Interviewer: The target is fungal nuclear transport factor 2. Where does the nanobody sit on it?

Designer: Mainly along a glutamine-rich helix near the N-terminus, and against a loop and strand near the C-terminus. The structures and binding outcomes here all come from computational prediction, not measurement.

Interviewer: The target sequence is: MDPNSAAAQVAQQFSDFYYQSFDNNRTALNNLYRPTSVMTFETGKFTGAEIIEKLSTLPFNKVQHKITTVDAHIIDPATQTLLVMVTGQLLVDDEQNPQYFAQSFVLVKEETSGSYYISHDLFRLNYS

The starting nanobody, numbered sequentially rather than by an antibody scheme, is: EVQLVESGGGLVQAGGSLRLSCVASGIISQFSRMAWYRQPPGNERDWVATIRGGDTNYADSVKGRFTVSRDNAKNTLYLQMNSLEPEDTATYYCWDDFRNIWGQGTLVTVSS

Folding the sequences together gives this model.
Amino acid sequence: MDPNSAAAQVAQQFSDFYYQSFDNNRTALNNLYRPTSVMTFETGKFTGAEIIEKLSTLPFNKVQHKITTVDAHIIDPATQTLLVMVTGQLLVDDEQNPQYFAQSFVLVKEETSGSYYISHDLFRLNYS
Amino acid sequence: EVQLVESGGGLVQAGGSLRLSCVASGIISQFSRMAWYRQPPGNERDWVATIRGGDTNYADSVKGRFTVSRDNAKNTLYLQMNSLEPEDTATYYCWDDFRNIWGQGTLVTVSS
Repeated sequence: MDPNSAAAQVAQQFSDFYYQSFDNNRTALNNLYRPTSVMTFETGKFTGAEIIEKLSTLPFNKVQHKITTVDAHIIDPATQTLLVMVTGQLLVDDEQNPQYFAQSFVLVKEETSGSYYISHDLFRLNYS
Repeated sequence: EVQLVESGGGLVQAGGSLRLSCVASGIISQFSRMAWYRQPPGNERDWVATIRGGDTNYADSVKGRFTVSRDNAKNTLYLQMNSLEPEDTATYYCWDDFRNIWGQGTLVTVSS
């Protein structure tokens, strides 16, 4: 993927917005998901309204994400559907050691609004 | 390189309306924070309005009179200015936070 392509630009803008919202105003993420959205969060699977419920009930008071890489592929040029892959680190509460994570998204563009929503979301901590 | 080009400025009587446009040569998505600033003659740039996602924020001096919006399909940011006052006379600039770039500005003159 050319880093100057439209897909790469959207993926970077999305990733910045997503994790800033996650860290500072998590309820803003609800607007990115739809009733048909599917999220795998570690070993759990969540759909629709369950997604925001899961994210809102995570057992920490504060979190800070640091993005390391963002990659994007155009899955379907006709619909402008994007696959986004993010790797990075996160710190939970006052913990001294960051955890590594990888997260993938499928972003679907709504034609009437020109806005993207998250169709699929896969999140994993990388333990080793 | 991405460029921002403002248009829609001009001379208007107090109480009138203008709509400014800012066209980006690169992608601006709902995830980009974009803003309008204005520079009155002989003064510094002042913040006017910001948009990111569905959230908009306005300076107190323009709240209720100005509306910022964007059309992601056209890579265009808008500023609808109603009930214009002579104090709104300024060069209006579009700003893209993601790239930290400015347009060249469009002059708005509000006559009494």

What does R52→Y do in the binder's CDR2?

Designer: R52 lies against target F17 and hydrogen-bonds to target Q20. The mutant comes out far behind in the prediction, with no reliable placement. A bulky, rigid ring may not fit where a flexible chain does.

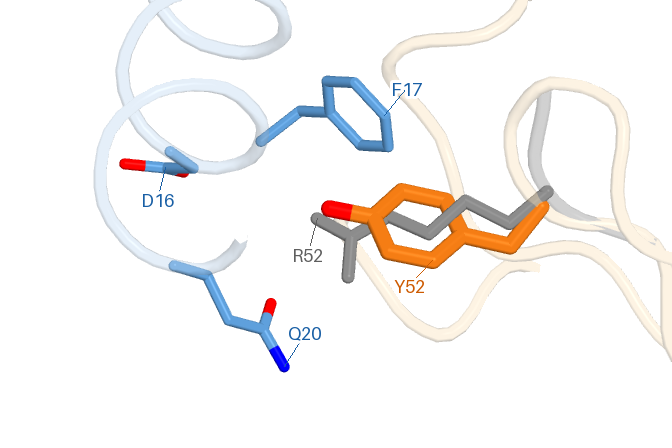
R52→Y overlaid on the earlier pose, with the old side chain gray, the new one orange, and target D16, F17 and Q20 blue. Throughout, dashed lines are the polar contacts of just the one model drawn; only those that persist from model to model count as bonds in the text.

Interviewer: And I28→L, in CDR1?

Designer: I28 only grazes target Q13. Computed binding goes down, and the pose becomes uncertain. So faint a contact doesn't explain that; the loop's shape may be involved.

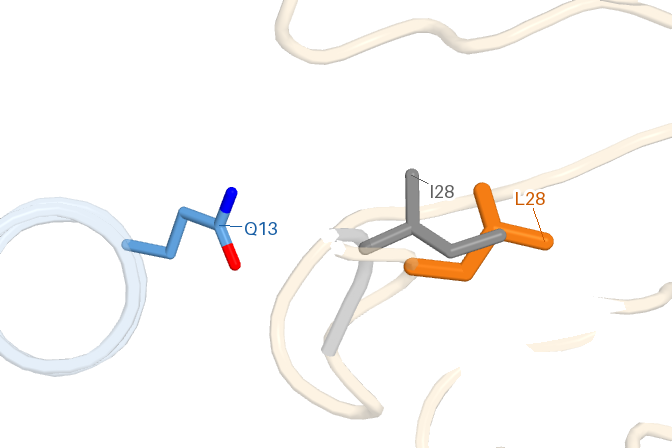
I28→L beside target Q13.

Interviewer: What about R52→E?

Designer: This reverses the charge beside target F17 and Q20. It is predicted to be harmless but no improvement, so the starting design remains the current lead. Glutamate keeps the F17 contact and loses the Q20 bond, suggesting that neither that bond nor a positive charge is essential.

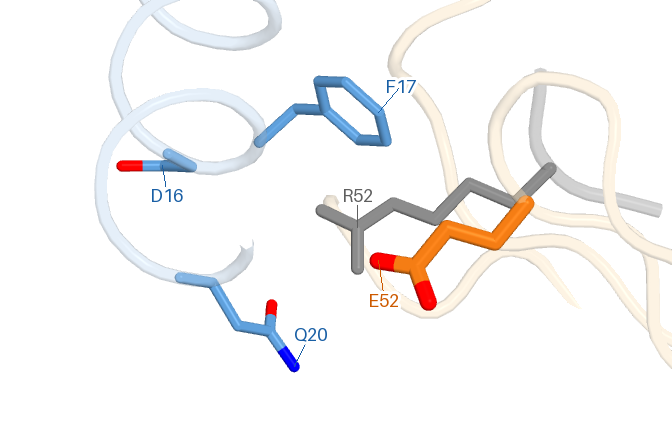
R52→E with target D16, F17 and Q20.

Interviewer: How does R99→Y fare in CDR3?

Designer: R99 hydrogen-bonds to target Q9. The mutant comes out ahead in the prediction and becomes the current lead. Tyrosine also bonds to Q9 and rests against it, which probably helps by burying more surface. Elsewhere, binder N72 meets target G114, while binder S32 and R52 lose their bonds to target Q13 and Q20.

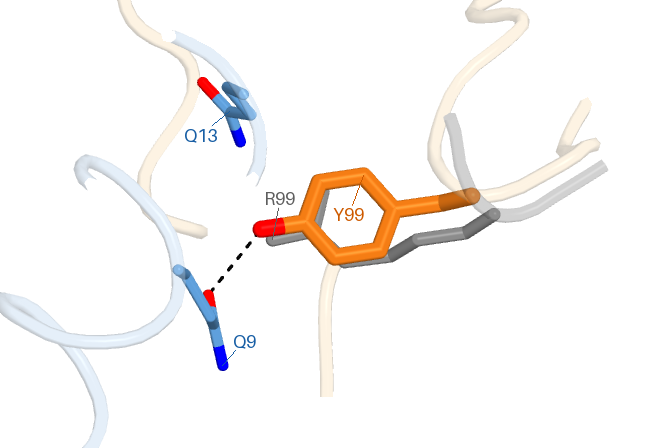
R99→Y with target Q9 and Q13.

Interviewer: With Y99 in place, what does F31→L do?

Designer: F31, in CDR1, nestles among target Q13, F14, F17, L32 and Y116. Computed binding goes down sharply, and no dependable pose emerges. Leucine is hydrophobic too, but presumably lacks the size and flat face to fill this largely aromatic pocket.

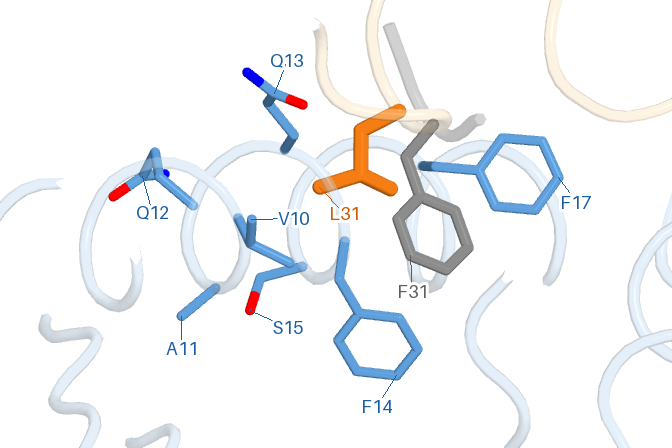
F31→L overlaid on the earlier pose, with target residues including Q13, F14 and F17.

Interviewer: And F98→D?

Designer: F98, in CDR3, covers target Q12 and Q13. The edit is predicted to be harmful. Aspartate only brushes Q13, although binder R52 regains its bond to target Q20. A short, charged side chain is probably a poor cover for these glutamines.

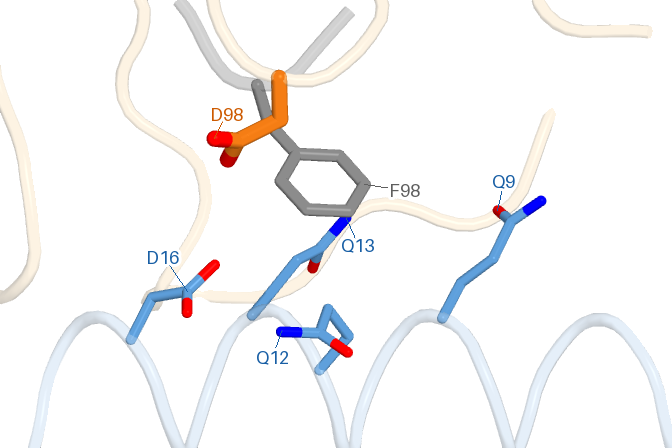
F98→D with target Q9, Q12, Q13 and D16.

Interviewer: What happens with Y99→P?

Designer: Y99 leans on target Q9 and bonds to it. The mutant falls far behind in the prediction and cannot be placed with confidence. Proline offers neither an aromatic face nor a hydrogen-bond donor, and it may also distort CDR3.

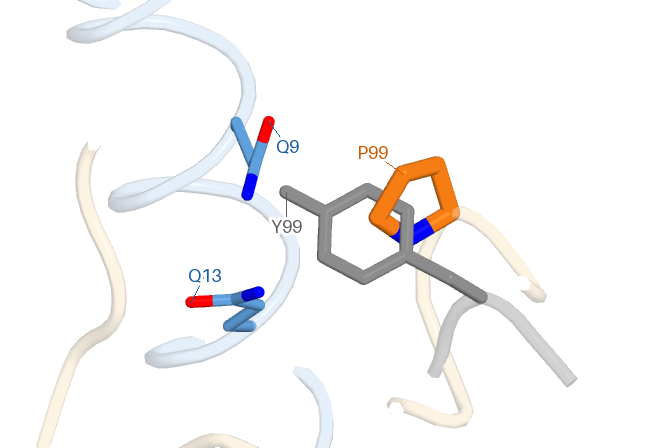
Y99→P with target Q9 and Q13.

Interviewer: Back in CDR1, what about Q30→D?

Designer: Q30 sits against target S115 and hydrogen-bonds to the backbone of target Y116. Computed binding drops steeply. Aspartate bonds to S115 instead. Binder N72 loses its contacts with target G114 and S115, and binder Y99 no longer rests on target Q9, though binder I27 gains contacts with target M1 and Q9. The shorter side chain probably cannot reach the Y116 backbone.

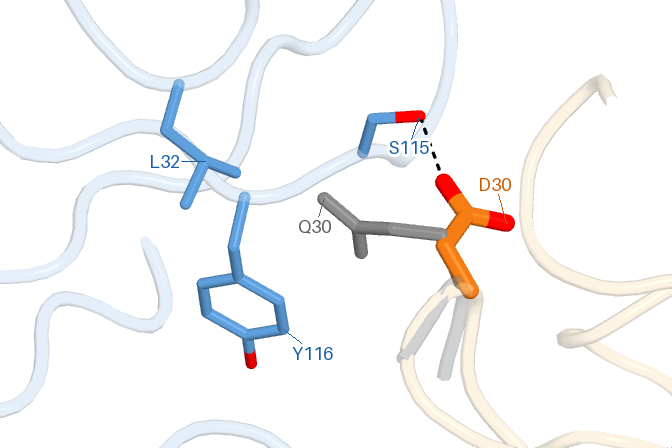
Q30→D with target L32, S115 and Y116.

Interviewer: How about I27→N?

Designer: In the current lead, I27 contacts target A6, and its backbone bonds to target Q13. The mutant comes out behind in the prediction. Asparagine merely skims target Q9. Binder S29 loses its backbone bond to Q13 and binder F98 leaves target Q12, despite gains at binder Q30, S32 and R52. The patch around A6 seems to prefer a nonpolar partner.

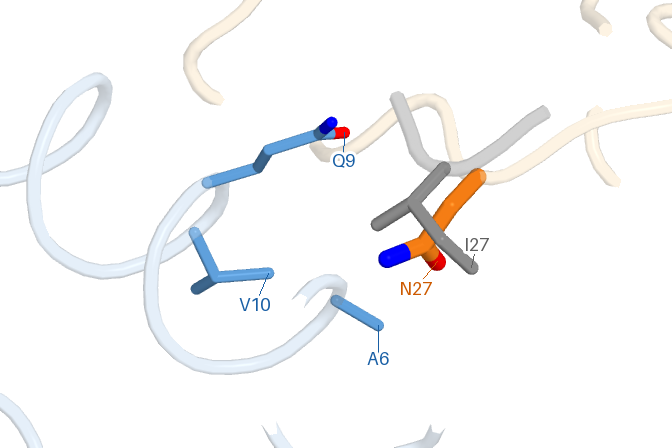
I27→N with target A6, Q9 and V10.

Interviewer: What do S29→H and Y99→N do together?

Designer: S29 bonds to target Q13 through both backbone and side chain, while Y99 holds target Q9. The pair is predicted to be very harmful. Histidine presses against target V10, Q13 and Y116 without either bond, asparagine hardly reaches Q9, and binder I27 loses its backbone bond to Q13. The lost bonds are a plausible cause, but neither edit can be blamed alone.

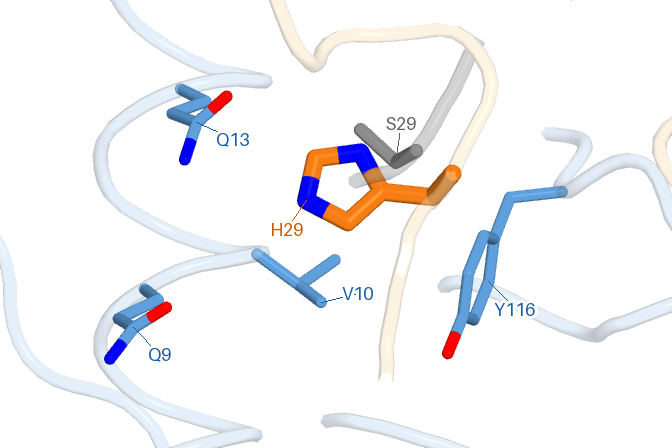
S29→H with target Q9, V10, Q13 and Y116.

Interviewer: And Q30→N?

Designer: This keeps the amide but shortens the side chain that meets target S115 and the Y116 backbone. Computed binding goes far down, leaving no trustworthy pose. Since neutral asparagine and charged aspartate both suffer, reach is likely what matters.

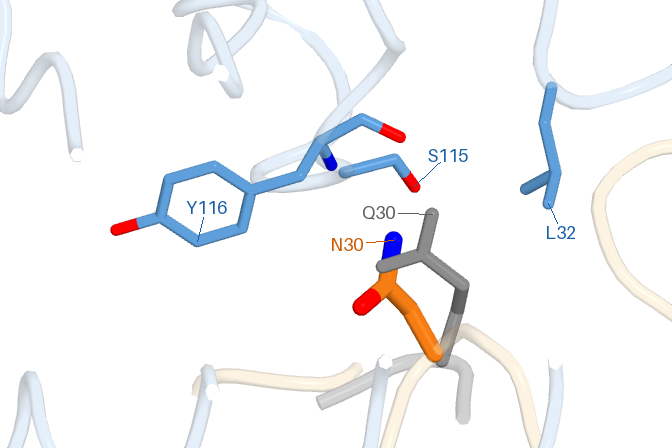
Q30→N with target L32, S115 and Y116.

Interviewer: What about F98→L?

Designer: It replaces the ring lying over target Q12 and Q13. The mutant lands far behind in the prediction, with its position unresolved. Taken with aspartate, this suggests a need for a broad, flat face that hydrophobicity alone cannot meet. The contacts don't explain why leucine fares worse than aspartate.

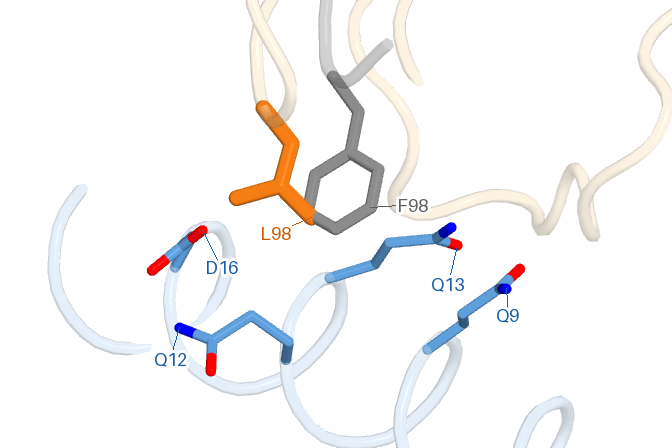
F98→L with target Q9, Q12, Q13 and D16.

Interviewer: How does I28→V fare?

Designer: I28 has just that glancing contact with target Q13. Computed binding goes up, making this mutant the current lead. Valine touches Q13 just as lightly, but binder I27 now rests on target Q9, binder Q30 rests on target Y116, and binder R52 bonds to target Q20. Unlike leucine, valine keeps isoleucine's branch next to the backbone, so a smaller residue of that shape may let CDR1 settle better.

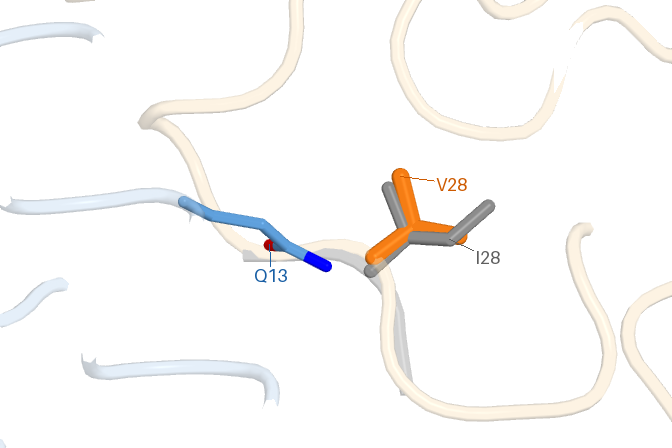
I28→V beside target Q13.

Interviewer: On top of V28 and Y99, what about S29→T with S32→V?

Designer: S29 makes its hydrogen bonds to target Q13, which S32 scarcely touches. The pair is predicted to be helpful, and both edits join the current lead. Threonine keeps the bonds and adds contact with target V10 and Y116, while valine fits against Q13. Adding nonpolar surface without sacrificing those bonds is the likely benefit, though each edit's share is unknown.

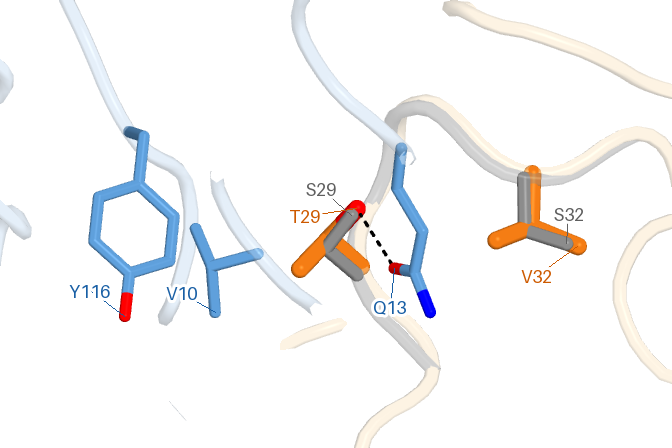
S29→T and S32→V with target V10, Q13 and Y116.

Interviewer: And I27→Y with R52→S?

Designer: I27 now lies against target M1, A6 and Q9, with its backbone bonded to target Q13. R52 engages target F17 and Q20. The mutant comes out far behind in the prediction. Tyrosine only brushes Q9 and Q13, serine hardly meets F17, and binder Y99 loses a bond to Q13. Tyrosine may be too bulky or serine too short; their effects can't be separated.

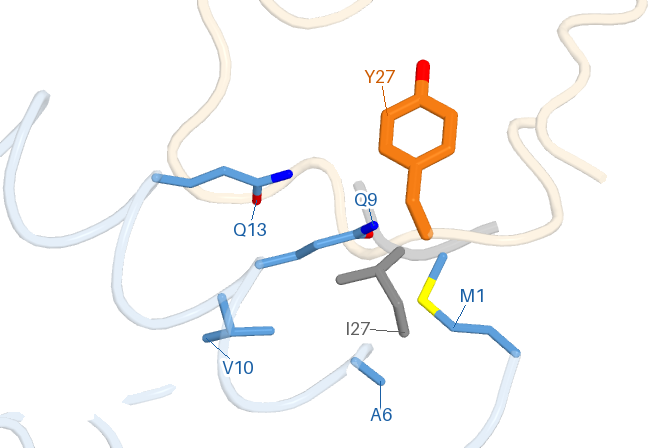
I27→Y with target M1, A6, Q9, V10 and Q13.

Interviewer: What does F31→A do?

Designer: It removes the ring from among target Q13, F14, F17, L32 and Y116. Computed binding goes down heavily, with no convincing pose. As with leucine, the pocket is probably left underfilled.

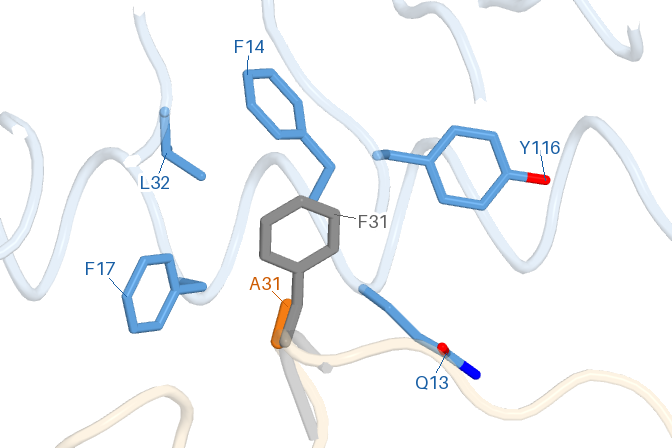
F31→A overlaid on the earlier pose, with target Q13, F14, F17, L32 and Y116.

Interviewer: Which design is best overall?

Designer: The one carrying I28→V, S29→T, S32→V and R99→Y. It comes out far ahead of the start in the prediction, with a confidently modelled interface. Its sequence is: EVQLVESGGGLVQAGGSLRLSCVASGIVTQFVRMAWYRQPPGNERDWVATIRGGDTNYADSVKGRFTVSRDNAKNTLYLQMNSLEPEDTATYYCWDDFYNIWGQGTLVTVSS

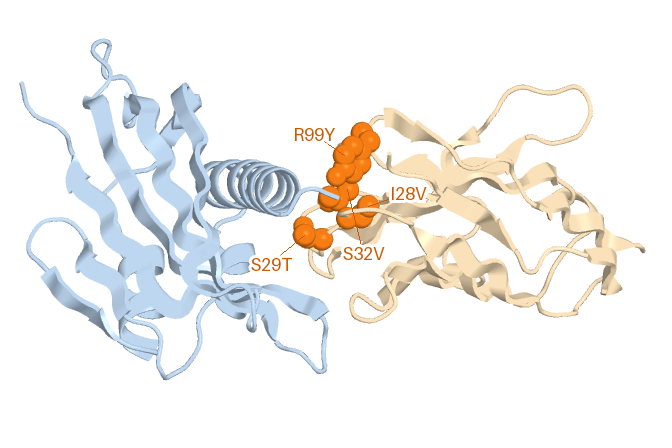
The final complex, with the target pale blue, the binder pale orange, and side chains that differ from the start as orange spheres.

Interviewer: So what does this target want from a binder?

Designer: The predictions favor aromatic rings at three binder positions: F31 in the pocket, F98 over target Q12 and Q13, and Y99 bonding to target Q9 and Q13. Around Q13, they favor a CDR1 with nonpolar I27, a small branched V28, and a small hydroxyl side chain at 29, best as threonine paired with V32. Binder Q30 appears to need its full length to reach the target Y116 backbone. Nearby, the binder's framework residues N72 and A73 hold target S113 to S115, though no edit tests them. Binder position 52 accepts arginine or glutamate against target F17.

The predictions argue against giving up those rings, shortening Q30, or placing asparagine at 27, leucine at 28 or tyrosine at 52. They also suggest preserving the hydrogen bonds from binder positions 27 and 29 to target Q13.